A glutamate on a helix of the target, a bacterial EthD domain-containing protein, offered the starting binder a charge to pair with, a side chain to lean on and a backbone to hydrogen-bond to. That binder was a 78-residue miniprotein that met the target with two helices and nearby loops. All structures and outcomes described here were predicted by computer, and none was measured in an experiment.

Target sequence: MFTLITTVRKNPDVSREDFREFMELVYGPIYAELPQIQEYIHYYVSDQTLGLENQQIDAIVRISFQSREEMHDALQSGSYKQAQEMRRRYMGSTPTGIHSVVVEKTVKFV

Starting binder: MSKELKKYLIKRRKLVAIIQKEGFIEFKKKKGLDFSEYKSFSDLSDEHRKEFGKFLDKKQKKFLDDFNKGYDKLEKKQ

Computed backbone of the complex, before any changes:
């Protein structure tokens, strides 16, 4: 299992509503079409604060593949390239708008 | 986003699902895979899943290219 956690910041000129609509109707479904995807989840960040600034993160994405090689194969697909073209209007580019980290270890206590 | 664009995107999702379902059937026949044991993409071996990804990419290319042109036109109308 090869897992990424990706933070996403919308472009400033895009409303939260338009950003979430794009993520749910366009971006998410395109990723879900990829045969290499094992898990794909959106977390939309709340305005409800827990006493900490969220650094204007608009969504967090959990993506899992069978392996790093399968992730690379998925990124070469026509579907991914389509999503990459479309997202430019809605979210910033790496590293300021999209930032991914590779999960080295996962521990579940409940 | 406009109602027209939403309808177009829903249509894309449905058509891609059909293309992939038909492609999976075709791929399983080519590889001699038992349909009762291979019900989803995750049932494929790593080697077959890699091959299937390339197969799907070729099968979907014209549809995705045509869809992008229509999407660009509809998005500009907004």
């Amino acid at each position: 299992m090869f897992t990424l956690i990706t933070t996403v910041r919308k472009n400033p000129d895009v409303s939260r509503e338009d950003f979430r609509e794009f993520m749910e109707l366009v971006y998410g479904p395109i990723y879900a079409e990829l045969p290499q995807i094992q898990e794909y989840i959106h977390y939309y960040v709340s305005d409800q604060t827990l006493g900490l600034e969220n650094q204007q993160i608009d969504a967090i994405v959990r993506i899992s593949f069978q392996s790093r090689e399968e992730m690379h194969d998925a990124l070469q697909s026509g579907s991914y390239k389509q999503a990459q073209e479309m997202r430019r209007r809605y979210m910033g580019s790496t590293p300021t708008g999209i930032h991914s980290v590779v999960v080295e270890k996962t521990v579940k206590f409940v | 986003m406009s109602k027209e664009l939403k309808k177009y995107l829903i249509k894309r999702r449905k058509l891609v699902a059909i293309i992939q379902k038909e492609g999976f059937i075709e791929f399983k026949k080519k590889k001699g895979l038992d349909f009762s044991e291979y019900k989803s993409f995750s049932d494929l071996s790593d080697e077959h899943r890699k091959e299937f990804g390339k197969f799907l990419d070729k099968k979907q290319k014209k549809f995705l290219d045509d869809f992008n042109k229509g999407y660009d036109k509809l998005e500009k109308k907004q």

The glutamate was the target's Glu33. Each step mutated the parent sequence, meaning the best binder up to that point.

## Step 1: F52T and F67M

F52T and F67M, both in helix 2, were predicted to destabilize the complex severely. Binder Phe67 had rested on the target's Gln82 and Met86, while Phe52 had no lasting target contact and may have supported the binder's fold. The variant could not be placed reliably, leaving the cause uncertain.

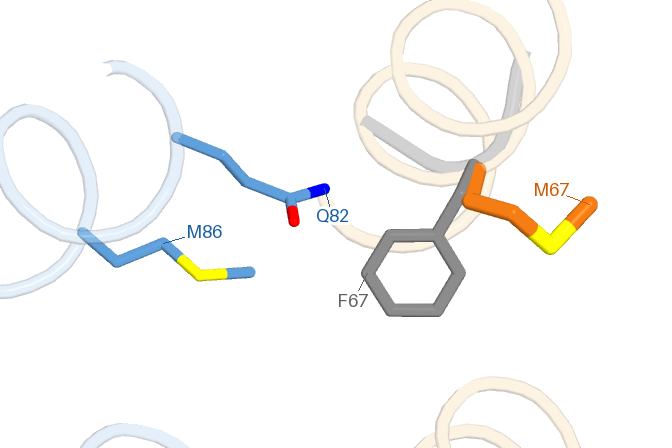
F67M overlaid on the parent's pose, with the old side chain gray, the new one orange and target Gln82 and Met86 blue. Dashes in these pictures mark polar contacts in a single prediction; the text goes by what most predictions agree on, which may be fewer bonds.

## Step 2: K6R and F41Y

K6R and F41Y were predicted to stabilize the complex greatly, and both entered the parent sequence. In helix 1, Arg6 kept lysine's salt bridge to target Glu21 and its packing on Leu25. In the loop, Tyr41 still touched target Pro35 but also reached Gln36 and hydrogen-bonded to Glu70. Tyrosine's hydroxyl suits a carboxylate and plausibly helped, though neither mutation was tested alone.

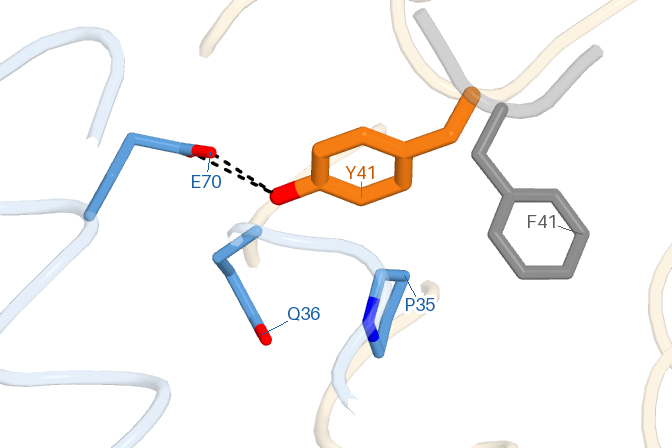
F41Y beside target Pro35, Gln36 and Glu70.

## Step 3: L64H and E75S

In helix 2, L64H and E75S were predicted to destabilize the complex sharply. Binder His64 gained a hydrogen bond to target Ser79. However, the short, neutral Ser75 lost glutamate's salt bridge to target Arg89 and hydrogen bond to Tyr90, perhaps loosening the end of the binder's helix.

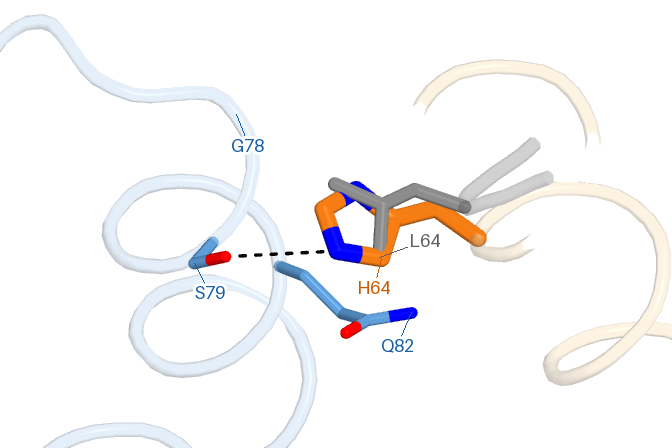
L64H with target Gly78, Ser79 and Gln82.

## Step 4: V16Y and G53N

V16Y and G53N, one on each helix, brought a large predicted destabilization. Tyr16 stayed against target Glu33 and added a hydrogen bond to Ser79, while Asn53 bonded to target Gln36, which glycine had only grazed. These gains did not explain the result.

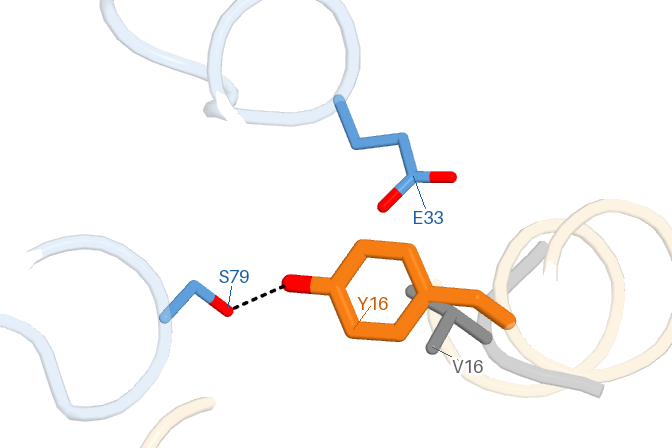
V16Y near target Glu33 and Ser79.

## Step 5: R13L and Q20H

The helix 1 pair R13L and Q20H was predicted to destabilize the complex strongly. Both positions kept their target partners, Pro29 and the Glu33 backbone respectively. The cost may have arisen elsewhere, as binder Tyr41 lost hold of target Gln36 and Glu70.

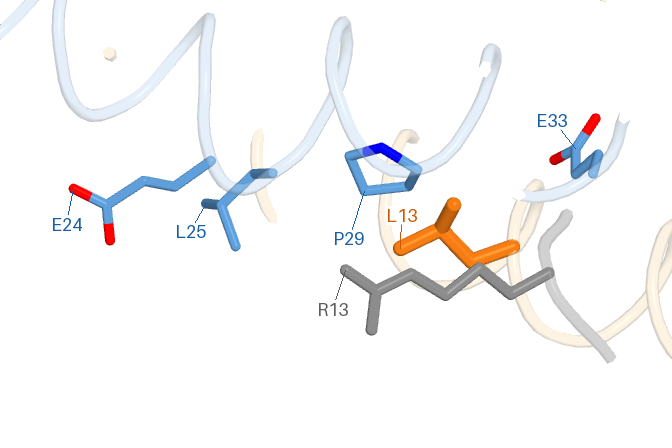
R13L among target Glu24, Leu25, Pro29 and Glu33.

## Step 6: R13A and R49K

With R13A and R49K, the complex was predicted to be much less stable. Alanine gave up arginine's packing on target Pro29. In helix 2, Lys49 kept the hydrogen bond to target Gln66 and paired with Glu70, possibly displacing binder Tyr41, which lost that glutamate.

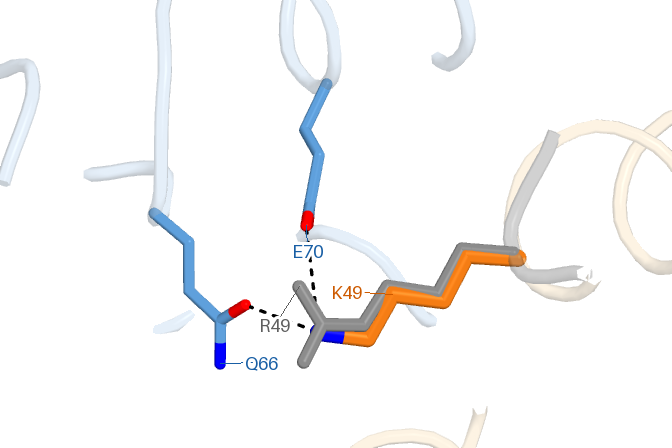
R49K with target Gln66 and Glu70.

## Step 7: M1Y and Y71I

M1Y and Y71I were predicted to destabilize the complex heavily. The binder's terminal Met1 had touched target Glu21 and Leu25, and its Tyr71, in helix 2, had covered target Val26 and Met86. Disturbed hydrophobic packing was a possible cause, but no dependable pose emerged to confirm it.

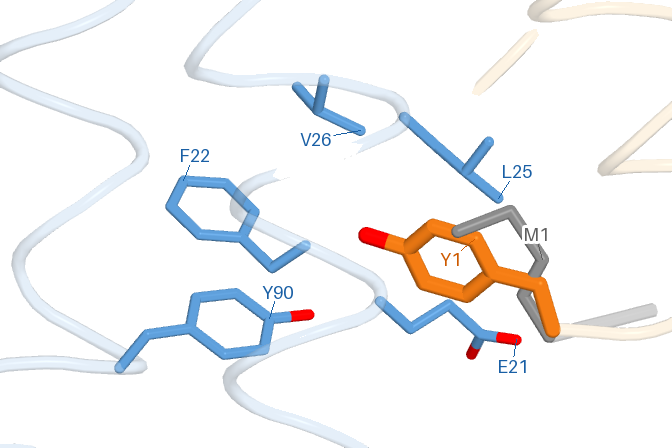
M1Y with target Glu21, Phe22, Leu25, Val26 and Tyr90.

## Step 8: K50R and L64I

K50R and L64I, conservative mutations in helix 2, were predicted to destabilize the complex. Lys50 had bridged target Glu69 and Asp73, whereas arginine held only Asp73. Ile64 spread its packing to target Ser79 and Gln82 but lost a backbone hydrogen bond with the latter. Either loss could have mattered.

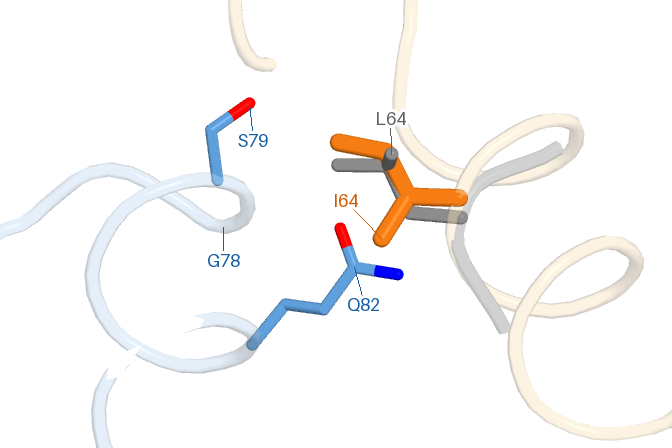
L64I beside target Gly78, Ser79 and Gln82.

## Step 9: Y41F and F67R

Combining Y41F with F67R was predicted to destabilize the complex greatly. Without its hydroxyl, the loop's ring lost target Glu70. Arg67 traded packing on target Gln82 for a hydrogen bond and formed a salt bridge to Glu33. Binder Arg12 lost its own bridge there, suggesting that the arginines competed.

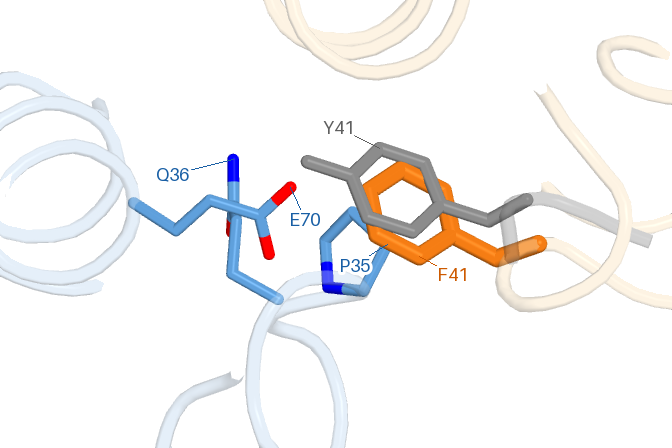
Y41F near target Pro35, Gln36 and Glu70.

## Step 10: S42N and Q60K

S42N and Q60K were predicted to stabilize the complex and were carried forward. In the loop, Asn42 hydrogen-bonded to target Gln38, and in helix 2, Lys60 did likewise with target Ser79. Their predecessors had merely brushed these partners, so a little extra polar reach probably helped.

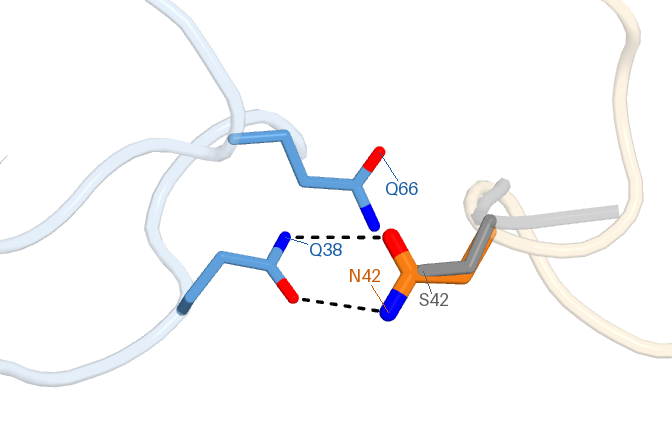
S42N with target Gln38 and Gln66.

## Step 11: M1Y and R12L

A large predicted destabilization followed M1Y and R12L. Tyr1 extended methionine's packing to target Phe22 and Val26. In helix 1, however, leucine replaced none of Arg12's target contacts: packing on Ile30, a salt bridge to Glu33 and a hydrogen bond to Gln82. That loss seemed the likelier cause.

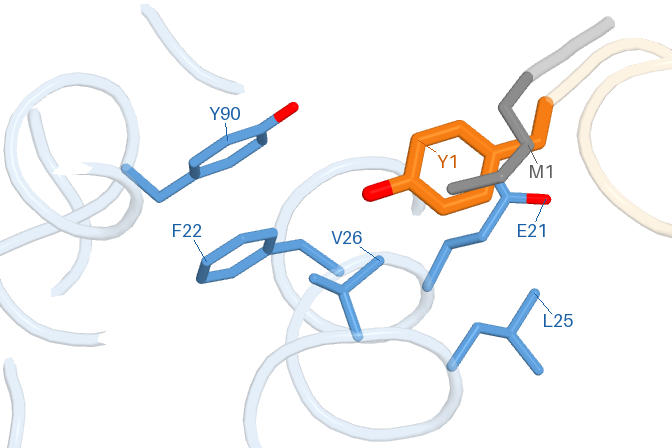
M1Y among target Glu21, Phe22, Leu25, Val26 and Tyr90.

## Step 12: L9V and N68Q

Together, L9V and N68Q were predicted to stabilize the complex, and they joined the parent sequence. In helix 1, the smaller Val9 touched target Leu25 as well as Val26. In helix 2, Gln68 kept asparagine's hydrogen bond to target Gln82 without its packing. Binder Arg49 also regained a salt bridge to target Glu70, so the helices may have settled more comfortably.

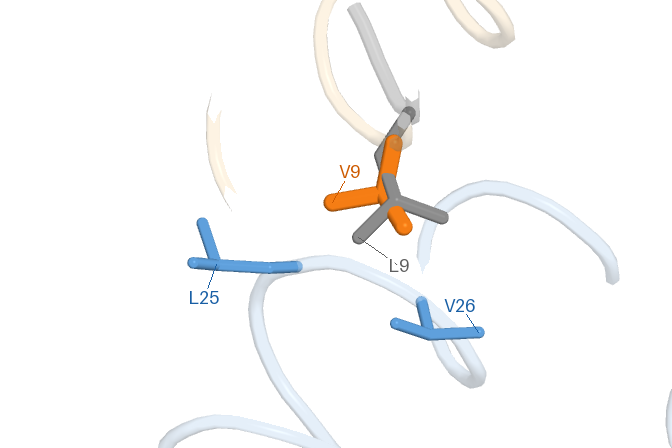
L9V against target Leu25 and Val26.

## Step 13: R12L and Q68T

R12L with Q68T was predicted to destabilize the complex severely. Thr68 preserved the hydrogen bond to target Gln82, but Leu12 again lost all of arginine's contacts. Similar outcomes with different companion mutations pointed to the importance of binder Arg12, without isolating it.

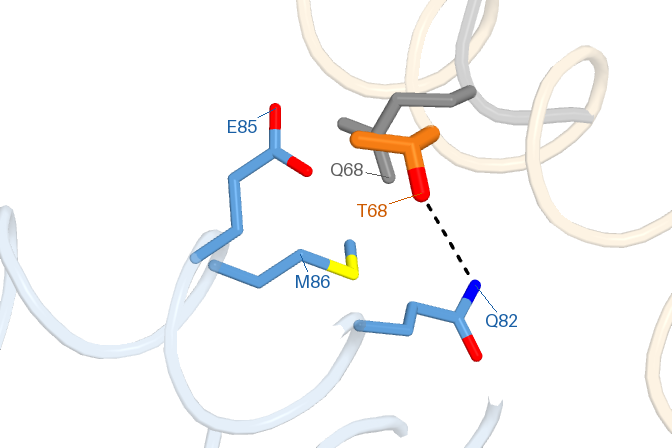
Q68T near target Gln82, Glu85 and Met86.

## Step 14: R6N and Y41S

R6N and Y41S were predicted to destabilize the complex. Neutral Asn6 reduced the salt bridge with target Glu21 to a hydrogen bond and left Leu25. Ser41 bonded to the backbone of target Pro35 but appeared too short to reach Gln36 and Glu70.

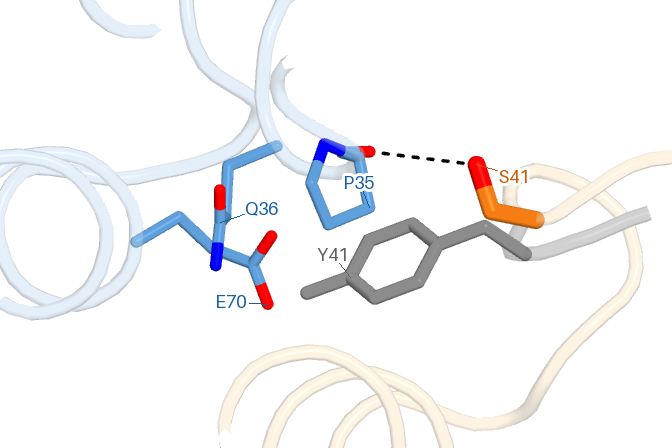
Y41S beside target Pro35, Gln36 and Glu70.

## Step 15: Q20N and Y41K

Q20N and Y41K destabilized the complex in the prediction. Asn20 retained the hydrogen bond to the backbone of target Glu33. Lys41 stayed on target Pro35 and found the Ile37 backbone, yet despite its positive charge it did not replace tyrosine's contact with Glu70.

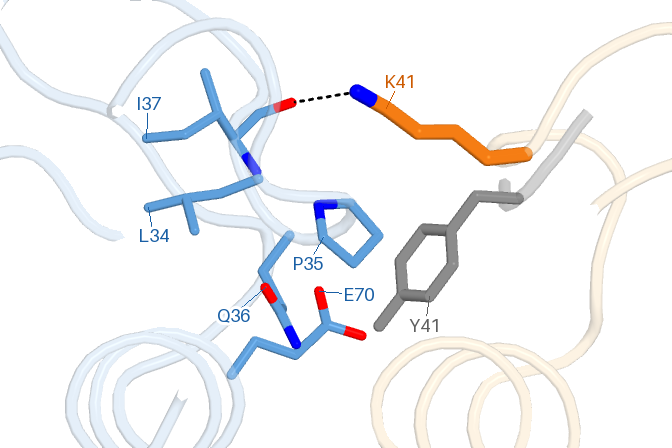
Y41K among target Leu34, Pro35, Gln36, Ile37 and Glu70.

## Step 16: R6L and R13D

R6L and R13D were predicted to destabilize the complex strongly. The binder adopted another pose, with position 6 leaving target Glu21 and Leu25 for Asp13 and Val14, and position 13 leaving target Pro29 for Phe22 and Tyr90. Helix 1 may have needed its positive charge to line up with this acidic surface.

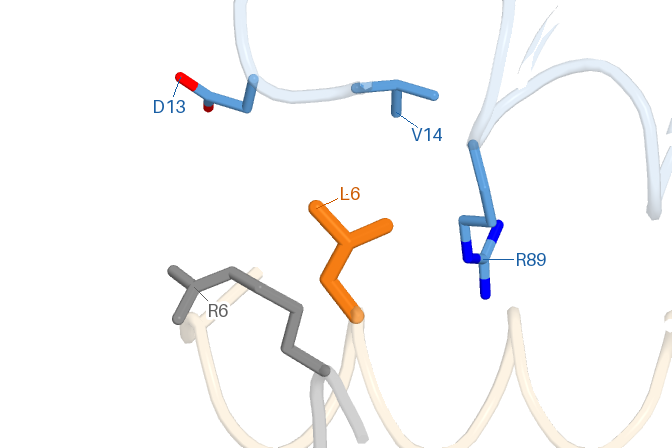
R6L near target Asp13, Val14 and Arg89, with the parent overlaid on the variant's pose.

## What this target wants

The best design came from step 12 and carried K6R, L9V, F41Y, S42N, Q60K and N68Q. These were predicted to stabilize the complex greatly relative to the start, with a confidently modelled interface.

Final binder: MSKELRKYVIKRRKLVAIIQKEGFIEFKKKKGLDFSEYKSYNDLSDEHRKEFGKFLDKKKKKFLDDFQKGYDKLEKKQ

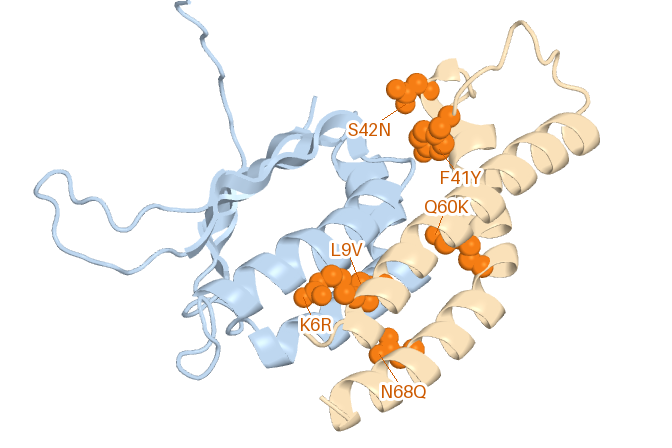
The final complex, with the target pale blue, the binder pale orange and mutated side chains as orange spheres.

Because mutations came in pairs, preferences at single positions remained inferences. The predictions favored positive side chains facing the target's acids: binder Arg6 at Glu21, Arg12 and Lys60 at Glu33, Arg49 at Glu70, and Lys50 at Glu69 and Asp73. In the binder's loop, they favored Tyr41, with its ring on target Pro35 and its hydrogen bond to Glu70, alongside Asn42 reaching target Gln38.

Elsewhere, the preferred binder placed compact Val9 on target Leu25 and Val26, long Arg13 on target Pro29, polar Gln68 at target Gln82, aromatic Tyr71 on target Met86 and acidic Glu75 at target Arg89.

The predictions disfavored variants that removed the helix 1 arginines, replaced binder Tyr41 or Glu75, or brought another arginine to target Glu33. New contacts alone did not guarantee a predicted gain, particularly when established polar links were lost along the way.